Arginines and lysines crowd this site on dihydroneopterin triphosphate 2'-epimerase from Ectothiorhodospiraceae, mixed with acidic residues, exposed backbone and a few hydrophobic side chains. A binder must cover these groups while making up for the water they lose. Everything said here about binding, structures and outcomes alike, is computed rather than measured.

The target: MDPAQSVLINSSAQVDASRIHIKDLRLRTYVGFNKEEQEKRQDVVINIIIDYDALKAAQSDHPDDALNYKTITKQVIELVENNRFLLLEKLVHDILALALAHKAANVVEVEVDKPHALRFSDSVSLTMRGRRGDS

The starting minibinder, 93 residues long: GETEEEREEREKYLARIYEYGREFQEARRRYREILEEDFESPEEKEYRVERAYKIMESRFETFRNRKKEMKGFIPYFTDEEMDRIYEEVTRPQ

Predicted structure:
């Protein structure tokens, strides 16, 4: 018996969902419409959760079947650092749209946190969740 | 060798890391200034000092994270270069 087939015979696991989490990506950008916010970059903490079909990549062990989270991260860094955003909504939306442009990304959730943006709380954040519309 | 495009990308990333480093150093200087300032009340001073300290911490964490991300994308930077950048940025002033 092939050892690989022996492992499959002993397995009854089912994969219901797969996701990658790009955790706590910290960048600086202009975000806000106040004069101070337009003149000075703020720290932002970015969390991106991407639902995708990992089973195809897991079964084929072929790189072309995998979600390229390194490319997504590099694109997000370049988007965020090289642009200015009056609204947190625009920043979150643009990150969401960028991630959803990747064919493997079925559902994406993006949260952007502005640490210390409020006097009496640790932060303010905005979360958007979206899915591909090209079924 | 390194192509011209690779060198330009590396220089751009390096400049960004130092920019984050300078922003940490500015926040550190601002924190030190606030420690010496007078405010309307002890409560306002406590708030201003705490906020300035947290901003300084946030700038440092962002600088450190960005330095780490650079090594992930530009693998020909050495650990010695990354340590030297860290030491230069964090040096007391």
């Amino acid at each position: 018996m092939d050892p690989a087939q022996s492992v499959l015979i002993n397995s009854s696991a089912q994969v219901d969902a797969s996701r990658i989490h790009i955790k706590d990506l910290r960048l600086r950008t202009y975000v806000g419409f106040n004069k101070e916010e337009q003149e000075k970059r703020q720290d932002v903490v970015i969390n991106i959760i991407i639902d995708y079909d990992a089973l195809k990549a897991a079964q084929s062990d072929h790189p072309d079947d995998a979600l390229n989270y390194k490319t997504i991260t590099k694109q997000v860094i370049e988007l965020v650092e090289n642009n200015r955003f009056l609204l947190l909504e625009k920043l979150v939306h643009d990150i969401l749209a960028l991630a959803l442009a990747h064919k493997a990304a079925n559902v994406v959730e993006v949260e952007v946190d502005k640490p210390h943006a409020l006097r009496f709380s640790d932060s303010v954040s905005l979360t958007m969740r979206g899915r591909r519309g090209d079924s | 060798g390194e192509t011209e495009e690779e060198r330009e990308e590396r220089e751009k990333y390096l400049a960004r890391i130092y920019e984050y480093g300078r922003e940490f150093q500015e926040a550190r200087r601002r924190y030190r200034e606030i420690l010496e300032e007078d405010f309307e009340s002890p409560e306002e001073k406590e708030y201003r000092v705490e906020r300035a300290y947290k901003i300084m911490e946030s700038r440092f964490e962002t600088f450190r994270n960005r330095k780490k991300e650079m090594k992930g994308f530009i693998p020909y930077f050495t650990d010695e270069e990354m340590d030297r950048i860290y030491e230069e940025v964090t040096r007391p002033q």

Each mutant adds substitutions to the working design, the best binder so far, and is compared with it.

## N65Q

N65Q scores about level with the start and is not kept. On the binder's second helix, Asn65 hydrogen-bonds to the backbone of target Arg26. The longer glutamine also reaches the backbone of target Asp24, but binder Glu69 loses touch with target Leu25.

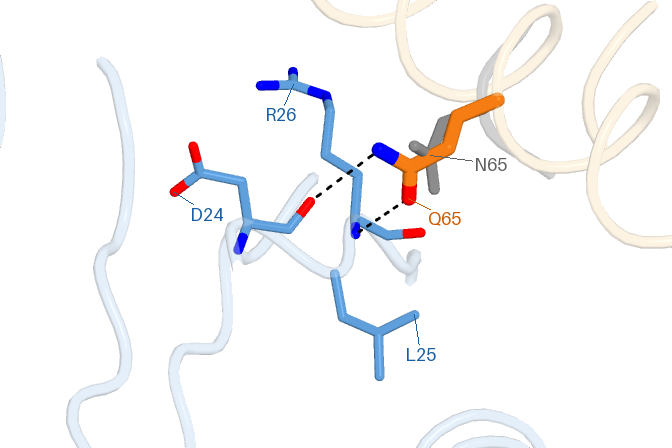
N65Q beside target Asp24, Leu25 and Arg26, with the old side chain gray, the new one orange and target residues blue. The close-ups each come from a single predicted structure, whose polar contacts are dashed; some don't hold up in repeat predictions, and the text doesn't count them.

## E44L+R59L+E69D

E44L+R59L+E69D is a large predicted loss. Originally, binder Glu44 and Arg59 form salt bridges with target Arg119 and Asp43, while binder Glu69 rests on target Leu25. Leucines cannot replace those bridges, but the mutant has no reliable modelled placement, and no single substitution can be blamed.

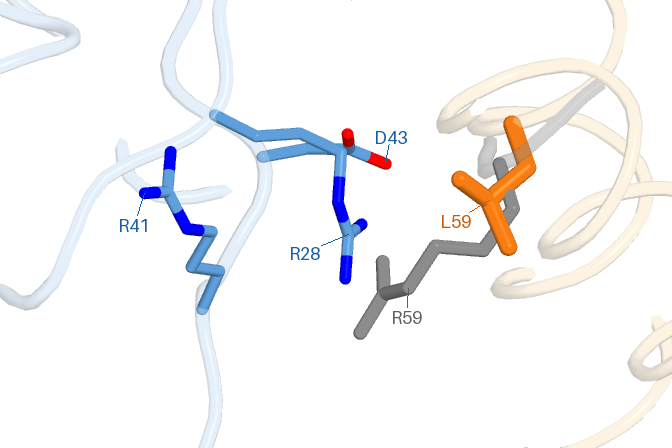
R59L with target Arg28, Arg41 and Asp43.

## E19K

E19K is predicted to diminish binding sharply. Glu19, on the binder's first helix, pairs with target Arg41. Lysine probably turns that attraction into repulsion, though how the mutant would dock is uncertain.

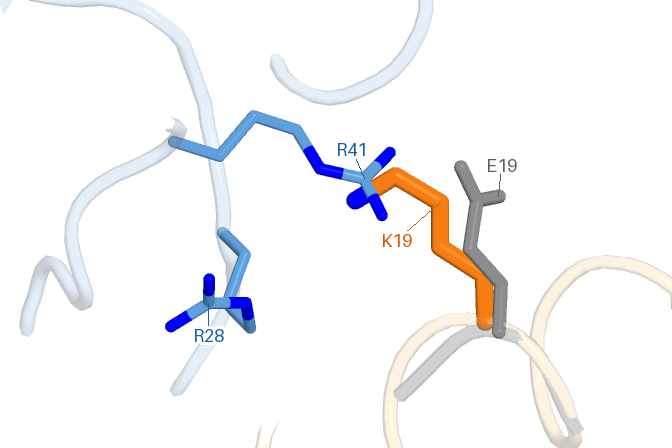
E19K laid onto the earlier design's pose, near target Arg28 and Arg41.

## S58L

S58L leaves predicted binding about unchanged, so serine stays. Binder Ser58 hydrogen-bonds to target Arg26 and Asp43, whereas leucine presses against both and against target Pro115. Added packing may offset the lost hydrogen bonds.

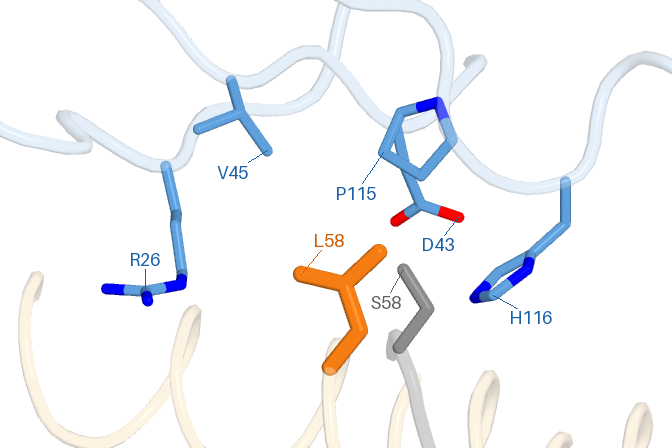
S58L among target Arg26, Asp43, Val45, Pro115 and His116.

## E9K+Y13G+Y47F

E9K+Y13G+Y47F scores below the working design. Binder position 9 loses its salt bridge to target Lys74, and glycine removes a ring that grazes target Lys74 and Glu78. Binder Phe47 lies against target Arg119 as tyrosine does, which makes the other two substitutions likelier causes.

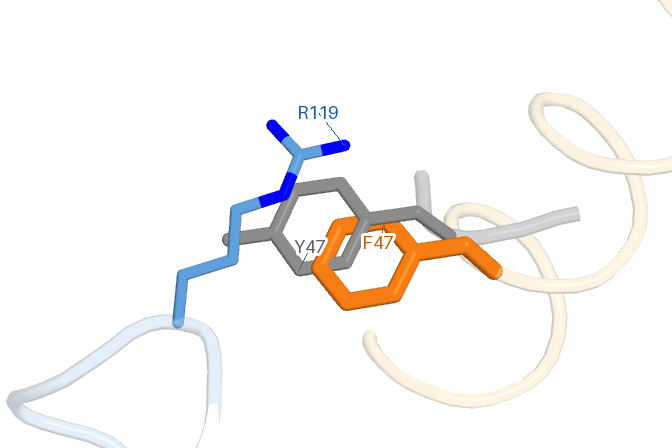
Y47F beside target Arg119.

## Y13W

Y13W is predicted to boost binding and joins the working design. Where tyrosine only brushes the target, tryptophan settles against target Lys74 and Ile77. Its larger ring system seems to close a gap, even though binder Phe73 gives up its own contact with that isoleucine.

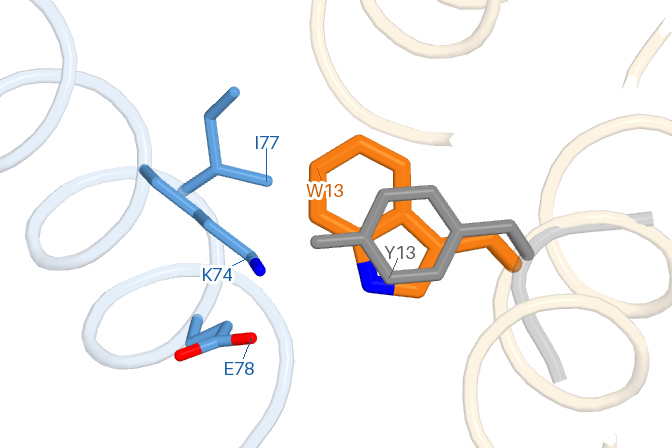
Y13W with target Lys74, Ile77 and Glu78.

## R59E+F73E

R59E+F73E is a far poorer predicted binder. Reversing the charge at binder position 59 wins a salt bridge to target Arg28, but replaces the one to target Asp43 with an acid facing an acid. Binder Phe73 covers target Lys70, Thr73 and Lys74, while glutamate reaches only the last. Either change could be costly.

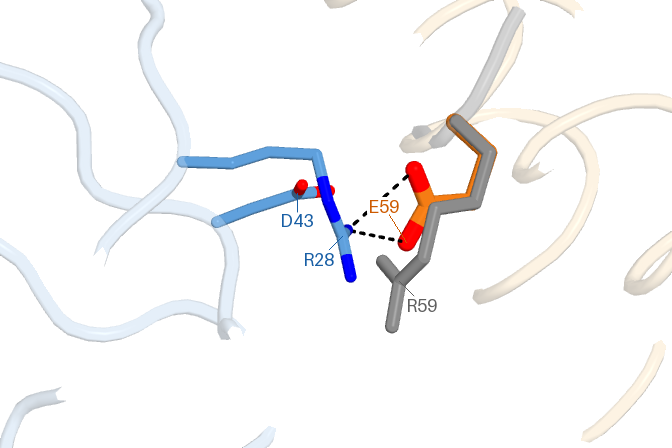
R59E with target Arg28 and Asp43.

## E61K

E61K brings a predicted gain and is carried forward. Both glutamate and lysine lie against target Arg26, so the contacts do not explain the result. Charge alone would suggest the opposite outcome.

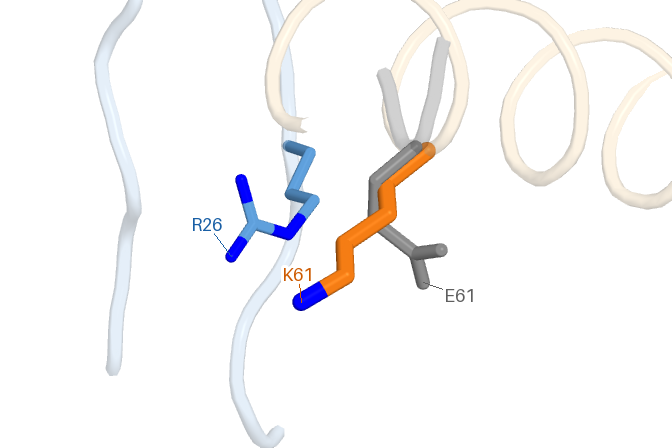
E61K next to target Arg26.

## E9R+R16K

E9R+R16K is a predicted loss. Binder Arg9 puts a positive charge by target Lys74 in place of a salt bridge. Binder Lys16 still touches target Glu81, but lacks arginine's salt bridge to it and the hydrogen bonds to its backbone and to target Asn82. Lysine's amine apparently cannot mimic the broad guanidinium group.

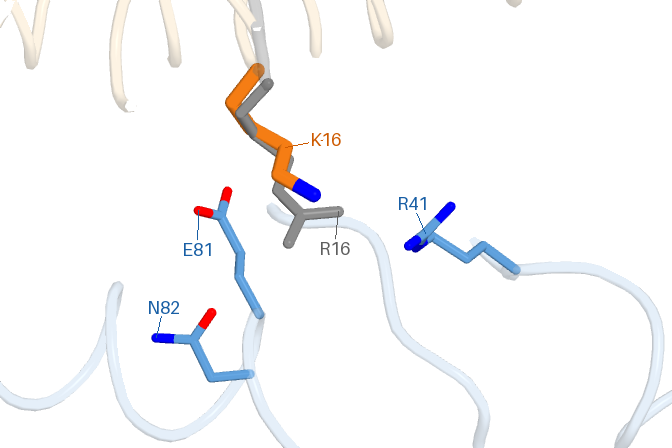
R16K near target Arg41, Glu81 and Asn82.

## K54R+K61V+F73E

K54R+K61V+F73E scores far below the working design. Binder position 54 nearly loses contact with target His116, while binder Val61 stays against target Arg26. Binder Glu73 trades the ring's broad packing for a salt bridge to target Lys70, which does not rescue the combination.

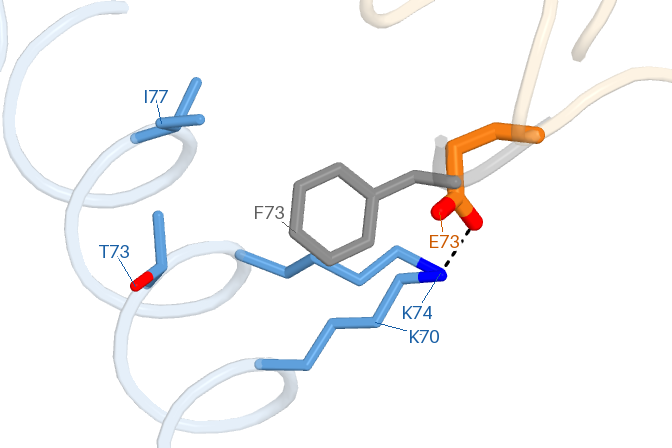
F73E with target Lys70, Thr73, Lys74 and Ile77.

## R16K+Y20W+K61T

R16K+Y20W+K61T is predicted to diminish binding greatly, and no dependable bound arrangement emerges. Binder Tyr20 normally lies on target Leu27 and Arg28, hydrogen-bonding to the latter's backbone and to target Glu81. Tryptophan is bulkier and has no hydroxyl. The other substitutions, facing target Glu81 and Arg26, may also contribute.

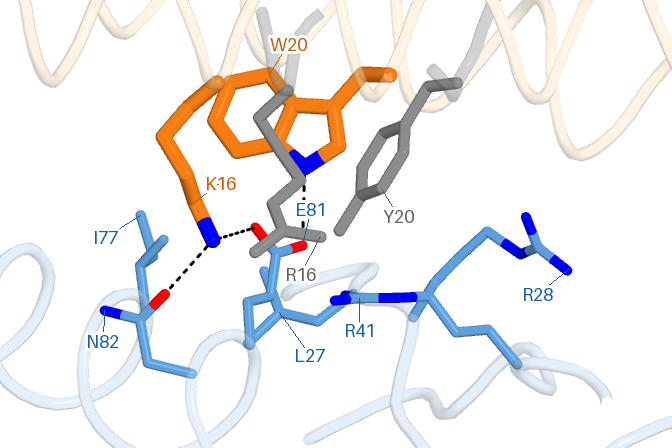
R16K and Y20W with target Leu27, Arg28, Arg41, Ile77, Glu81 and Asn82.

## E23D+E69L

E23D+E69L scores above the working design and replaces it. The shorter binder Asp23 keeps a salt bridge to target Arg28 but not to Arg41, and binder Glu26 gains one to target Lys40. Binder Leu69 meets target Leu25 and Ile77 just as glutamate does, plausibly a better match for these hydrophobic neighbours. The two effects cannot be separated.

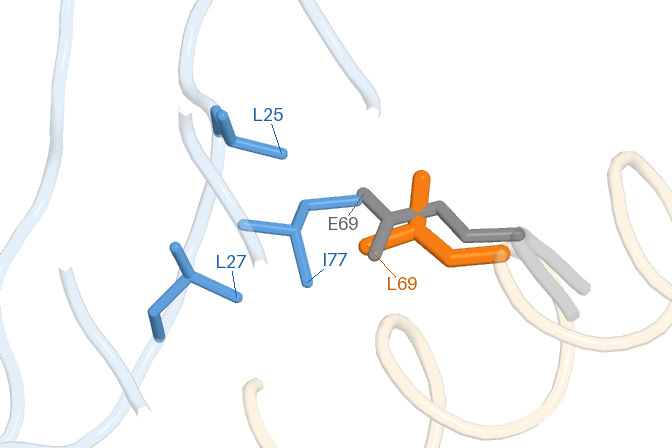
E69L with target Leu25, Leu27 and Ile77.

## S58I

S58I is a poorer predicted binder. Isoleucine exchanges serine's hydrogen bonds for packing against target Asp43 and Pro115, and binder Thr62 loses its hydrogen bonds to target Arg26 and Asp43. Since leucine is tolerated in the earlier background, the trouble may be isoleucine's branching near the backbone.

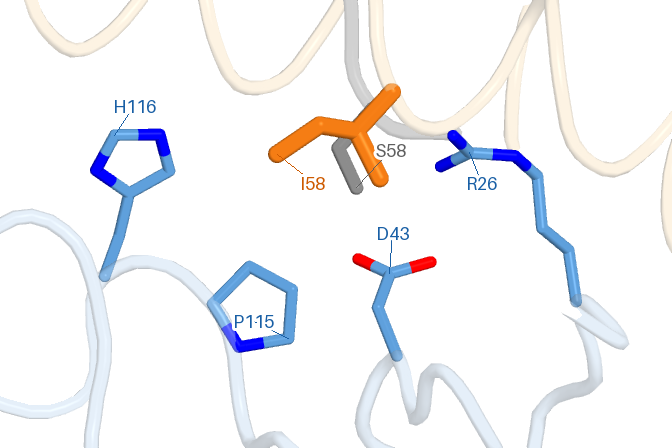
S58I among target Arg26, Asp43, Pro115 and His116.

## K54E+R66Q+L69I

K54E+R66Q+L69I gives a large predicted loss. Binder Glu54 and Ile69 keep their predecessors' packing partners. Binder position 66 changes most, giving up a salt bridge to target Glu81 for a hydrogen bond to the backbone of target Arg26. That makes it a suspect, without proof.

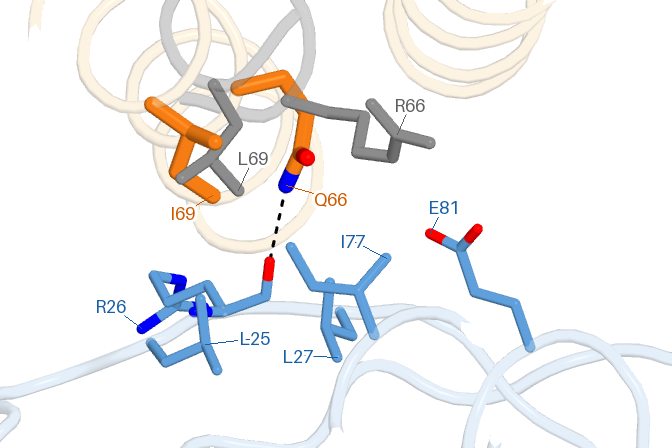
L69I and R66Q with target Leu25, Arg26, Leu27, Ile77 and Glu81.

## R66A

R66A alone scores far below the working design. Alanine cannot reach target Glu81, so arginine's salt bridge and packing vanish. Binder Trp13 also slips off target Lys74, suggesting that the arginine helps seat the wider interface.

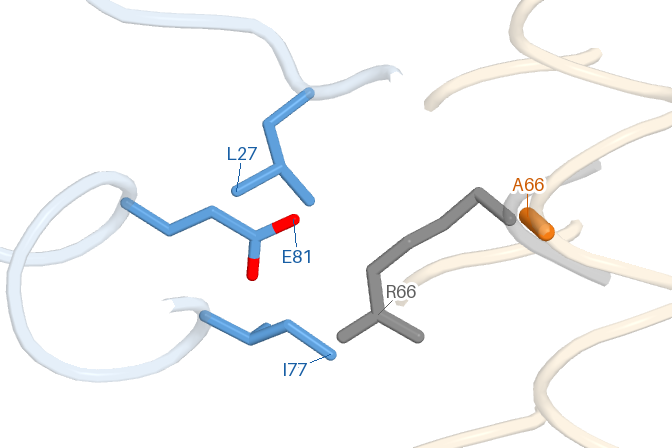
R66A near target Leu27, Ile77 and Glu81.

## Y20R

Y20R is a much poorer predicted binder, with no trustworthy docked position. It removes the ring lying on target Leu27 and Arg28, along with tyrosine's hydrogen bonds. A flexible, positive side chain is probably a bad fit beside the target's arginines.

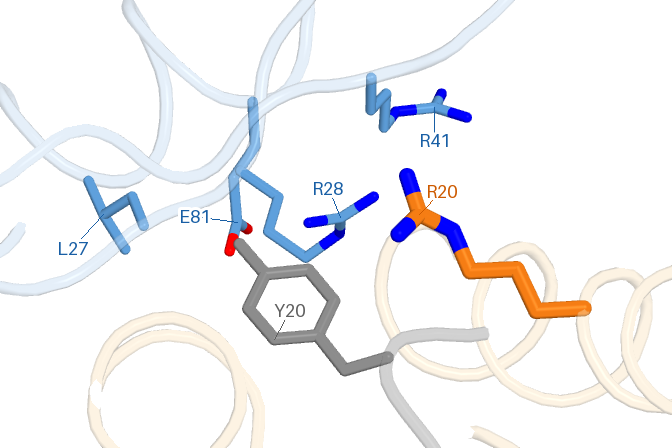
Y20R laid onto the earlier design's pose, near target Leu27, Arg28, Arg41 and Glu81.

## R32E+N65Q+M70A

R32E+N65Q+M70A is predicted to boost binding and is kept. Binder Asn65 by now only skims target Arg26, while glutamine hydrogen-bonds to the backbone of target Asp24 and Arg26 and leans on target Leu25 and Arg26. Binder positions 32 and 70 have no lasting target contact before or after. Because N65Q alone is neutral in the starting design, the gain may depend on them or on the changed background.

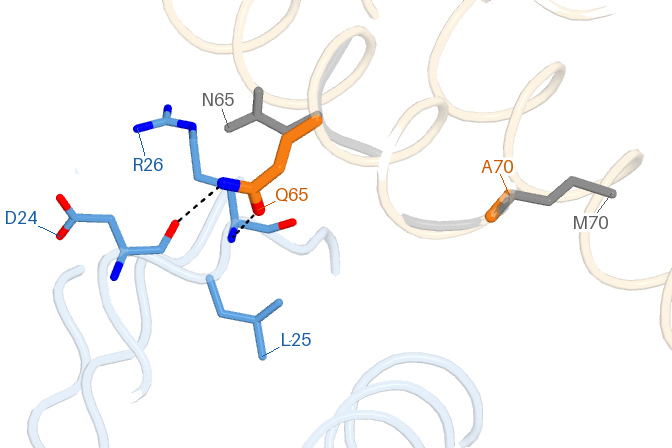
N65Q and M70A with target Asp24, Leu25 and Arg26.

## W13I+F73G

W13I+F73G scores below the working design. Between them, binder Trp13 and Phe73 cover target Lys70, Thr73, Lys74 and Ile77, but neither replacement stays in touch with the target. Binder Glu9 also loses its salt bridge to target Lys74, and binder Gly72 its backbone hydrogen bond to target Lys70. The two rings probably help anchor this end of the interface, though their shares cannot be told apart.

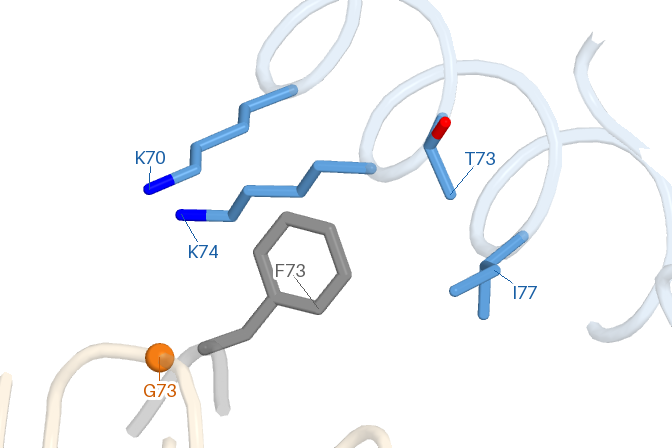
F73G with target Lys70, Thr73, Lys74 and Ile77.

## What the predictions favor

The best design carries Y13W+E23D+R32E+E61K+N65Q+E69L+M70A. It is a far better predicted binder than the start, with a confidently modelled interface.

Its sequence: GETEEEREEREKWLARIYEYGRDFQEARRRYEEILEEDFESPEEKEYRVERAYKIMESRFKTFRQRKKLAKGFIPYFTDEEMDRIYEEVTRPQ

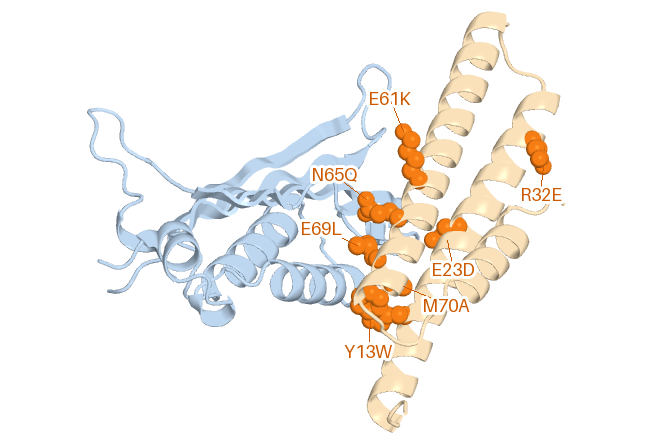
The final complex, with the target pale blue, the binder pale orange and side chains that differ from the start as orange spheres.

The predictions favor a binder that pairs with specific target charges. The clearest cases are an acid at binder position 19 for target Arg41 and arginine at binder position 66 for target Glu81. Binder Glu9, Arg16, Asp23 and Glu44 add salt bridges, though they are tested only in combinations.

Aromatic rings are favored too: binder Tyr20 against target Leu27 and Arg28, binder Trp13 against target Lys74 and Ile77, and, less certainly, binder Phe73 on that same helical patch. Binder Leu69 appears to suit target Leu25 and Ile77, while binder Ser58, Thr62 and Gln65 supply hydrogen bonds around target Arg26. Lysine is preferred to glutamate at binder position 61, for unclear reasons.

On the binder, the predictions argue against lysine at 19, arginine at 20, isoleucine at 58 and shortening Arg66. Both mutants with glutamate at 73 also fare badly, even when it forms a salt bridge, so on this charged surface a new ion pair is no sure substitute for packing.